# Mutating a nanobody against a bacterial PIN domain nuclease

The starting design was a nanobody that sat on a largely helical face of a bacterial PIN domain nuclease, touching it with all three CDR loops.

Target sequence: MIHLDTHVLAWLAGGHQSRIPAPVLDRIESEQVTYSPMARLELSYLHEIGRIAHPADRVLSHLRRTIGAGEDGTAFPDVVEEACRLEWTRDPFDRLIAAQAIAAGCPLATGDRILREALPDHTVWGPTSQK

Starting nanobody: EVQLLESGGGEVQPGGSLRLSCAASGFRMSIAPLSWYRQAPGKQREWVSYITKGGDTGYAESVKGRFTISRDNAKNTLYLQMSSLRAEDTAVYYCAKSFLNLAPEDDDEAYLVWGQGTLVTVKP

The two are predicted to dock like this:
Amino acid sequence: MIHLDTHVLAWLAGGHQSRIPAPVLDRIESEQVTYSPMARLELSYLHEIGRIAHPADRVLSHLRRTIGAGEDGTAFPDVVEEACRLEWTRDPFDRLIAAQAIAAGCPLATGDRILREALPDHTVWGPTSQK
Amino acid sequence: EVQLLESGGGEVQPGGSLRLSCAASGFRMSIAPLSWYRQAPGKQREWVSYITKGGDTGYAESVKGRFTISRDNAKNTLYLQMSSLRAEDTAVYYCAKSFLNLAPEDDDEAYLVWGQGTLVTVKP
């Protein structure tokens, strides 16, 4: 099982596989794909502020039908307890998304350098990122 | 770049069968939303079938029970097995990759990348 952050969800929905490193695509292909409820909220926020054209439920329904992406069901108090330990970030979306993956015992696919540097044992990306 | 190339079209008698292929490059078909569409002469393009990553399939009512969509991830190839063909199945058949346009300045709900198409002719 692999968790996807909000950017990876958007890139898959938008058809931009080339922005996702091969190691992440390999896991998306072979494993069950999941995401945090906070990623759903972030997609909703991005739509509200005009950064994406579709509501979160539209994006996530598309991914559910096409790649079987599901929302993680780890209990929110357990996620929050894990999030409280992630003192190195002030971004509540990143913090709770990463905490969800940790609490679920799953790696998070993310290109975010801060997350990858802070959580090398809990994140996956490419061996050498170019952007 | 994403490329789709259809093949396997031809002439067939009513009640006959054909297998269409769609060779894909530039993306992993195993994790992409894929569909077949068709366009009869002088008619609008219509959806025929889809397949998901998990192998769930759907069919237009006009082809249900007669057509089967499948794929071979190792060959990056999508298939449409057509049987019990009828004259109204005569069309150019396209495979398509669909995705959402997420750009806020464009309000189209979905984008399709198309192949060149392959002609299927069912004799009267």

Numbering runs sequentially along each chain, not by an antibody scheme. CDR1 lay against target Q17, L25, D26, I28, E29 and T66, while K53 of CDR2 hydrogen-bonded to the target backbone nearby. CDR3 reached from target A13 across the helix bearing R58 and H62 to the G50–H54 loop. All structures and binding changes described here came from computational prediction, not from experiment.

Each variant was compared with the parent sequence, the best design up to that point.

## S98E

S98E, in CDR3, was predicted to improve binding. The serine had only grazed target H62, whereas glutamate formed salt bridges with target R58 and R65. A longer, acidic side chain probably suited this basic helix face, and the variant became the parent sequence.

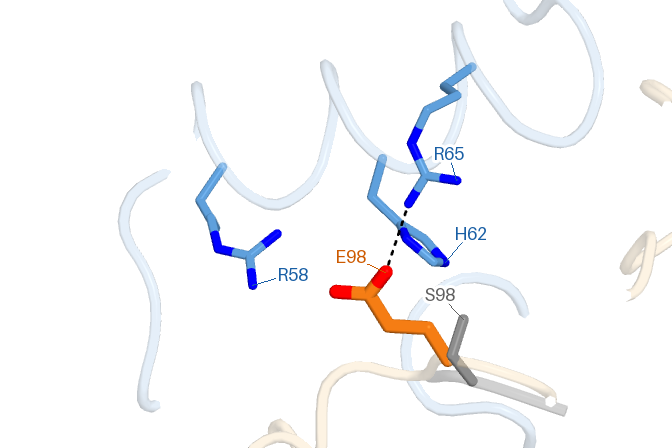
S98E with target R58, H62 and R65, showing the old side chain in gray, the new one in orange and target residues in blue. These views use one predicted model apiece and draw its polar contacts as dashes; the discussion ignores those that don't recur across predictions.

## D106E

With D106E in CDR3, predicted affinity was essentially unchanged. Neither acid made a lasting contact with the target, so the extra methylene apparently had nothing to reach. The aspartate stayed.

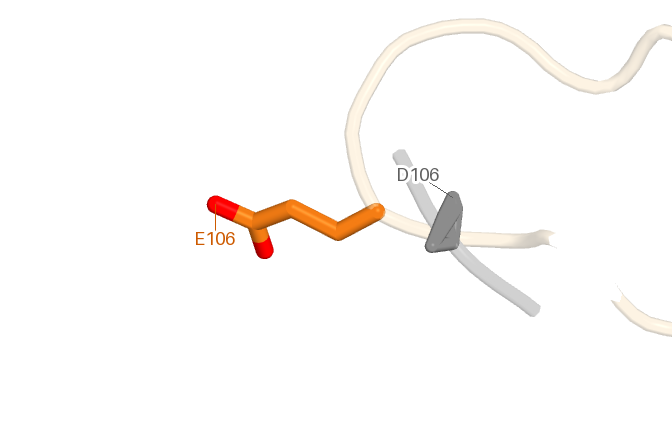
D106E, with no target residue near enough to be drawn.

## R28L/P33L

The CDR1 pair R28L/P33L was predicted to impair binding severely and was discarded. Binder R28 had formed salt bridges with target D26 and E29 and lain against L25, while binder P33 had rested on target T66. The variant could not be placed reliably. Losing the salt bridges was a plausible cause, though the two mutations were not separated.

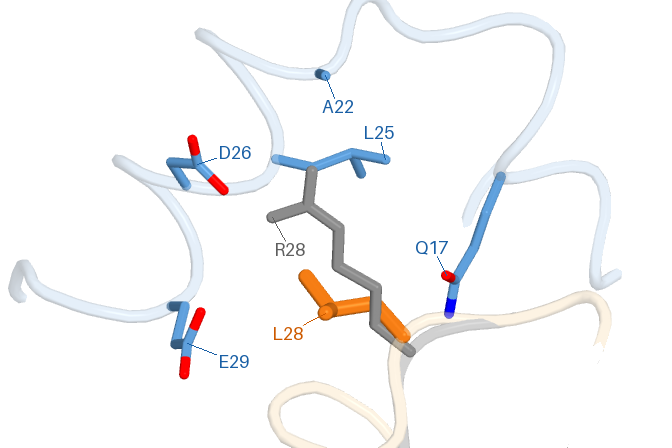
R28L with target Q17, A22, L25, D26 and E29.

## R28K

R28K gave a far poorer predicted binder, so arginine was retained. Lysine preserved the positive charge, yet no dependable binding mode emerged. This suggested that target D26 and E29 called for more than charge, perhaps the reach and multiple hydrogen-bond donors of a guanidinium group.

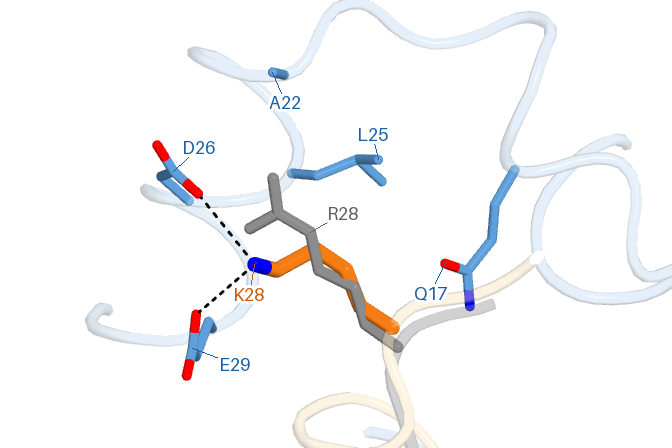
R28K with target Q17, A22, L25, D26 and E29.

## I31T/P33D

Predicted affinity decreased sharply with I31T/P33D in CDR1, and the pair was dropped. Binder I31 had nestled against target L25, I28 and E29. Threonine offered less hydrophobic surface, and aspartate put a charge where proline had met target T66. Either could have been responsible, and the modelled complex was too uncertain to tell.

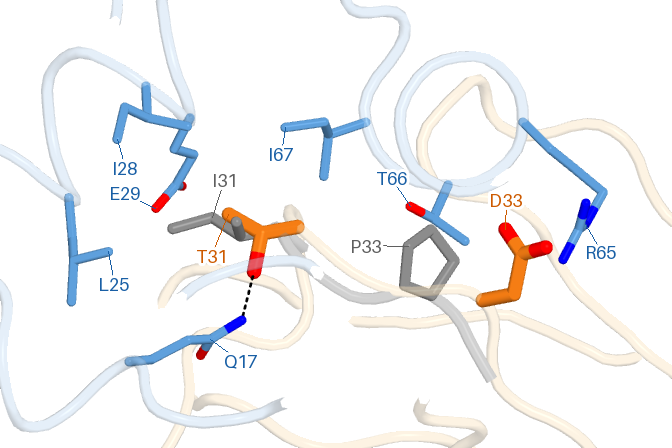
I31T/P33D with target Q17, L25, I28, E29, R65, T66 and I67.

## P33R

The predicted effect of P33R was positive, and it joined the parent sequence. Arginine kept the contact with target T66 and also lay along target R65, despite their like charges. Binder I31 gained a backbone hydrogen bond to target Q17, while CDR3 gave up some packing on target G14 and H54. The new contacts may have outweighed the repulsion, but charge alone would have suggested the opposite result.

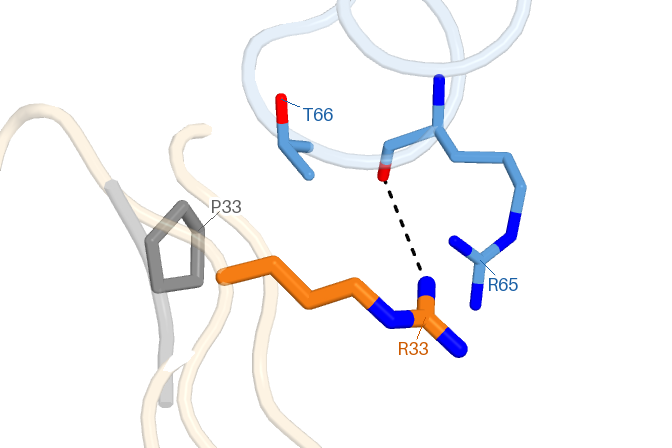
P33R with target R65 and T66.

## S30G/F99D

S30G/F99D was expected to help, and both mutations were carried forward. In CDR1, glycine gave up the serine's hydrogen bond to target E29. In CDR3, the phenylalanine had lain on target G15, and the aspartate sat against G14 instead. Binder K53 also recovered a backbone hydrogen bond with target T66. The loops may have settled more comfortably, but the contacts did not clearly explain the gain or assign it to either mutation.

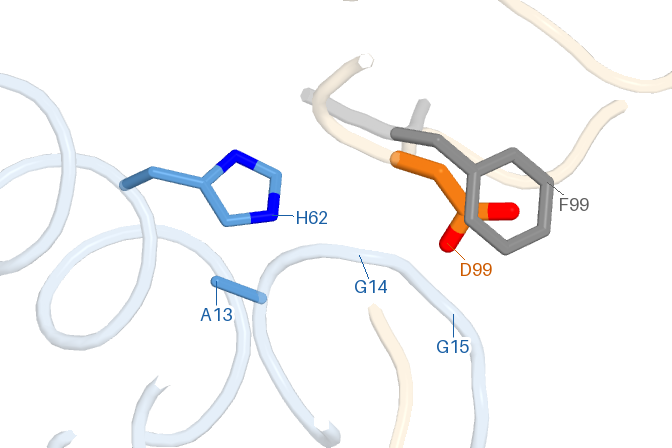
F99D with target A13, G14, G15 and H62.

## R33W/E109Y

R33W/E109Y was expected to hurt and was not kept. Tryptophan still covered target R65 and T66, now without the charge repulsion, and the CDR3 tyrosine engaged target H54 where glutamate had only brushed R58. However, binder E98 lost its salt bridge to target R65, and binder I31 its hydrogen bond to target Q17. Those indirect losses possibly cost more than the aromatic rings supplied.

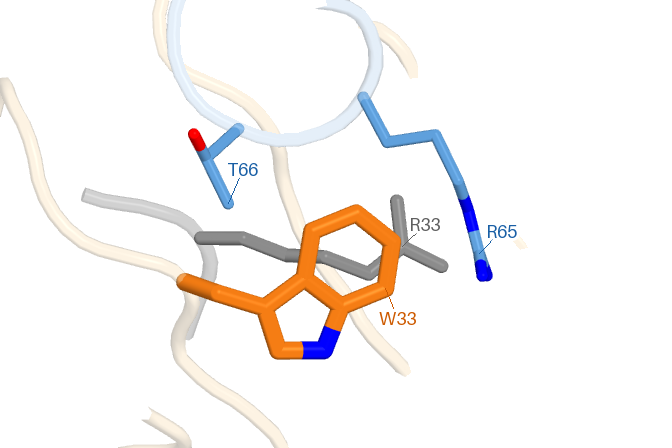
R33W with target R65 and T66.

## D108P

The predicted effect of D108P in CDR3 was neutral, leaving the parent sequence as it was. Both residues merely skimmed target H54, consistent with a peripheral position. A new contact between binder F27 and target Q17 brought no evident benefit.

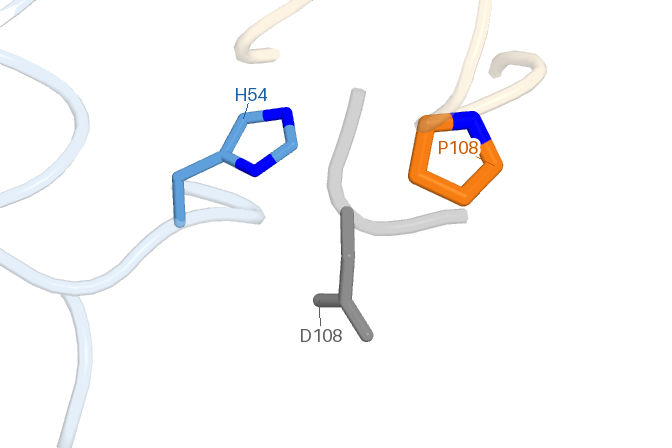
D108P near target H54, with the old binder superimposed on the new pose.

## R28I

R28I was predicted to impair binding greatly and was rejected. Isoleucine preserved the backbone hydrogen bond to target Q17 and the packing against L25, but the salt bridges to D26 and E29 disappeared. Binder I31 also lost its bond to target Q17. Hydrophobic contact apparently could not substitute for arginine's pairing with the acids.

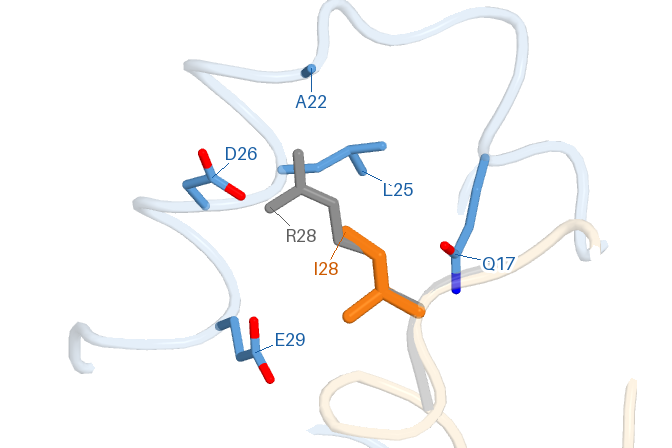
R28I with target Q17, A22, L25, D26 and E29.

## P104G

P104G left predicted affinity about where it was and was not adopted. This CDR3 proline had lightly touched target G50 and A53, and glycine made no persistent contact. Neither the ring nor its rigidity seemed to matter much here.

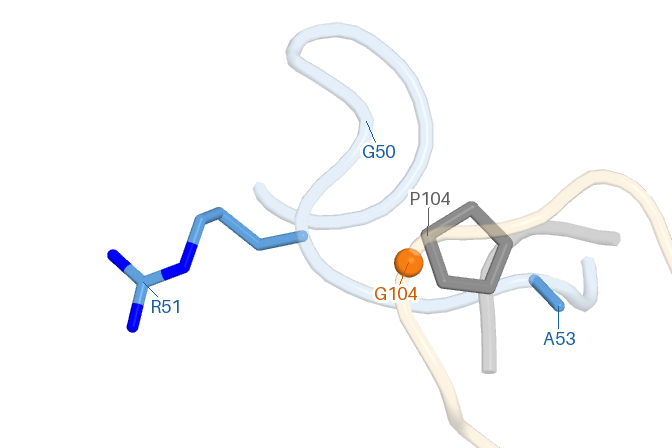
P104G with target G50, R51 and A53.

## R28L/A32V

The CDR1 variant R28L/A32V was a poorer predicted binder and was set aside. Leucine kept contact with target Q17 and L25 but lost the salt bridges, while valine, like alanine, made only glancing contacts. Binder R33 gained a backbone hydrogen bond with target T66 as binder K53 lost its own, and binder I31 and L100 also shed contacts. The result fitted the other replacements of R28, although valine's share remained unknown.

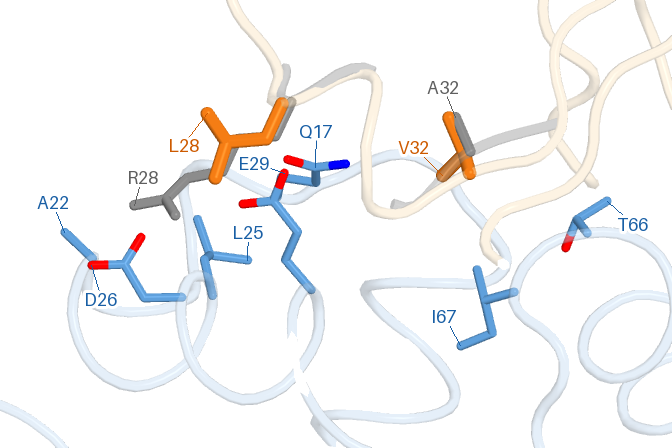
R28L/A32V with target Q17, L25, D26, E29, T66 and I67.

## L100R

L100R in CDR3 had a strongly negative predicted effect, so leucine stayed. It had been tucked among target A13, H54, R58, V59 and H62, with a backbone hydrogen bond to A13. Arginine retained only the packing on H62 and brought its charge close to R58. Binder L102 also lost its backbone bond with target A53. The pocket probably could not accommodate a long cation without disturbing the loop.

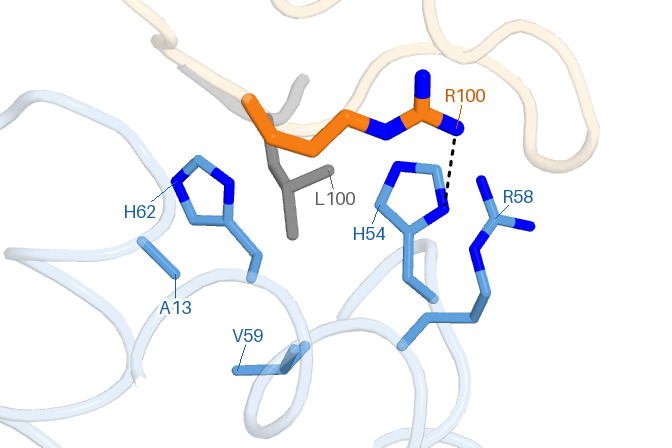
L100R with target A13, H54, R58, V59 and H62.

## K97Q/P104E

Predicted affinity decreased steeply for K97Q/P104E in CDR3, and neither mutation was kept. Glutamine lost the lysine's faint contact with target G15, and glutamate, like proline, stayed at the fringe near target A53. Binder I31 lost its hydrogen bond to target Q17, but these small changes did not account for so large a drop.

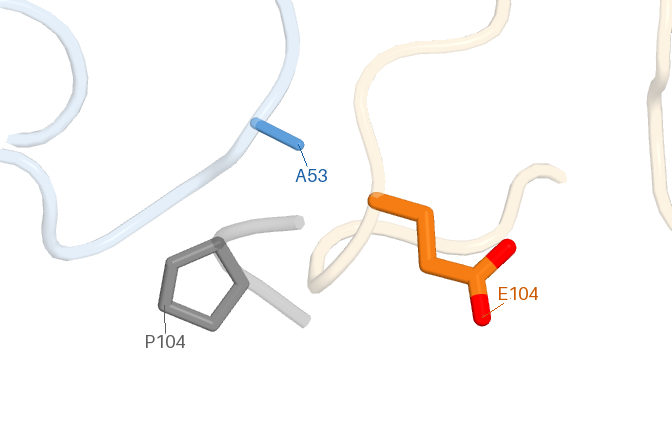
P104E near target A53, with the old binder superimposed on the new pose.

## I31L/D108L

I31L/D108L was expected to hurt badly and went no further. Binder L31 kept the isoleucine's packing partners and added target I67, but lost the backbone hydrogen bond to Q17. Binder position 108 remained marginal, and D99 came away from target G14. Since position 108 had tolerated proline, altered branching at 31 was the likelier cause, though it was not tested alone.

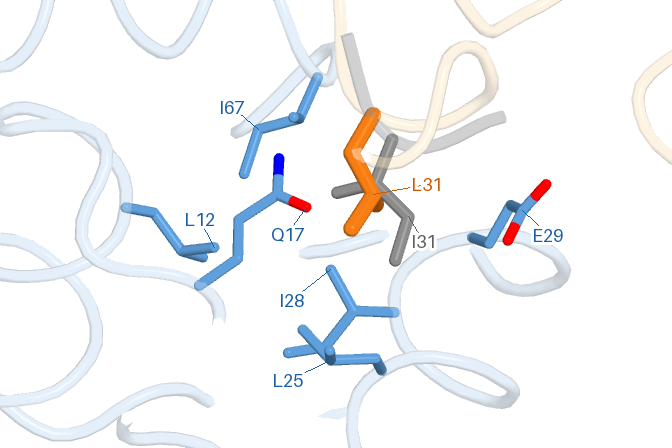
I31L with target L12, Q17, L25, I28, E29 and I67.

## G30S/D99P

G30S/D99P produced a much poorer predicted binder and was discarded. Binder G30 had scarcely met target E29, and binder D99 had rested on target G14; the variant gave no trustworthy complex for comparison. Serine had been compatible with earlier designs, so suspicion fell on proline, which restricts the backbone and removes an amide hydrogen.

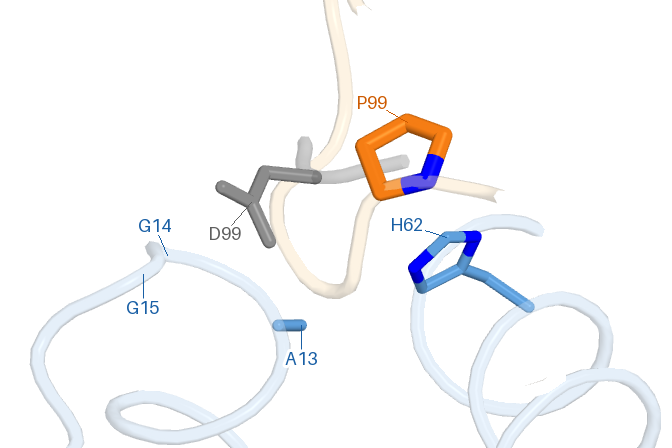
D99P with target A13, G14, G15 and H62.

## D106G

D106G made no appreciable difference to predicted binding, and the parent sequence stood. Both residues only grazed target A53, and binder L100 lost its packing on target R58 without evident cost. As with glutamate, the side chain at 106 seemed unimportant.

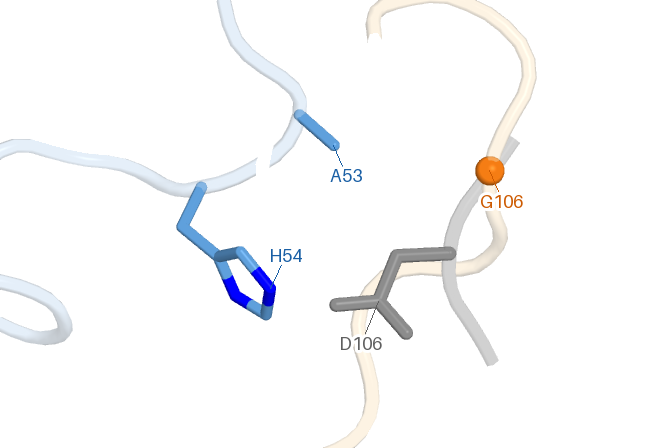
D106G with target A53 and H54.

## A32Y/A103D

Predicted affinity increased with A32Y/A103D, and both mutations were kept. In CDR1, alanine had hardly reached target T66 and I67, whereas tyrosine packed against Q17 and I67 and hydrogen-bonded to the L12 backbone. Binder I31 gained packing on target I67 and binder R33 a backbone bond with target T66, although some other contacts lapsed. Position 103 in CDR3 remained barely in touch with target A53. Tyrosine filling unused space was thus a plausible explanation, but no variant isolated it.

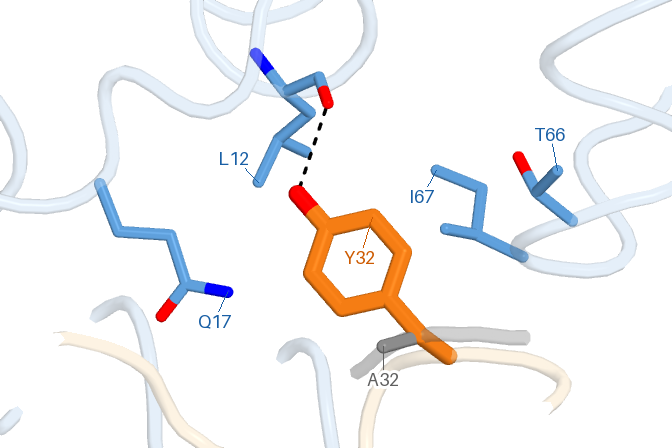
A32Y with target L12, Q17, T66 and I67.

## S30G/A32Y/P33R/S98E/F99D/A103D

The best design overall combined these mutations. It was a far better predicted binder than the starting nanobody, with a confidently modelled interface.

Final nanobody: EVQLLESGGGEVQPGGSLRLSCAASGFRMGIYRLSWYRQAPGKQREWVSYITKGGDTGYAESVKGRFTISRDNAKNTLYLQMSSLRAEDTAVYYCAKEDLNLDPEDDDEAYLVWGQGTLVTVKP

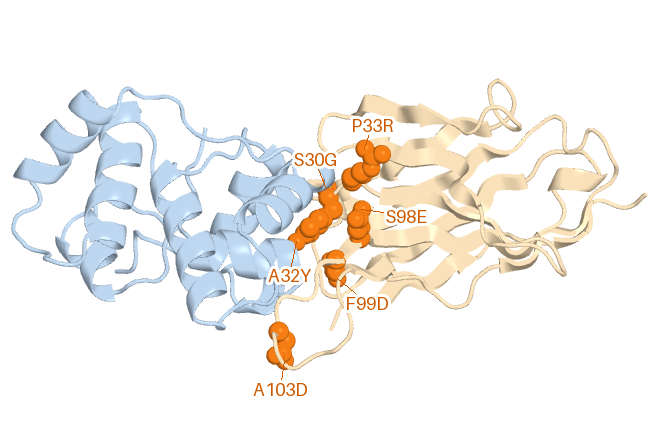
The whole final complex, with the target in pale blue, the binder in pale orange and side chains that differ from the start as orange spheres.

## What the predictions favored

In CDR1, the predictions favored arginine at 28, facing target D26 and E29, and apparently isoleucine at 31, against target L25, I28 and I67. Arginine at 33 suited the surface at target R65 and T66, and the best design placed tyrosine at 32 between target Q17 and I67. In CDR3, they favored an acid at 98 near target R65 and a hydrophobic leucine at 100 beside target V59 and H62. Binder K53, N101 and L102 supplied further hydrogen bonds but were never varied, and G30, Y32, D99 and D103 were supported only as members of pairs.

The clearest changes to avoid were replacing binder R28, even with lysine, and putting arginine at 100. Paired mutations also counselled caution about changing I31, placing proline at 99, or introducing K97Q/P104E or R33W/E109Y. Single substitutions at the peripheral binder positions 104, 106 and 108 were tolerated but offered no predicted gain.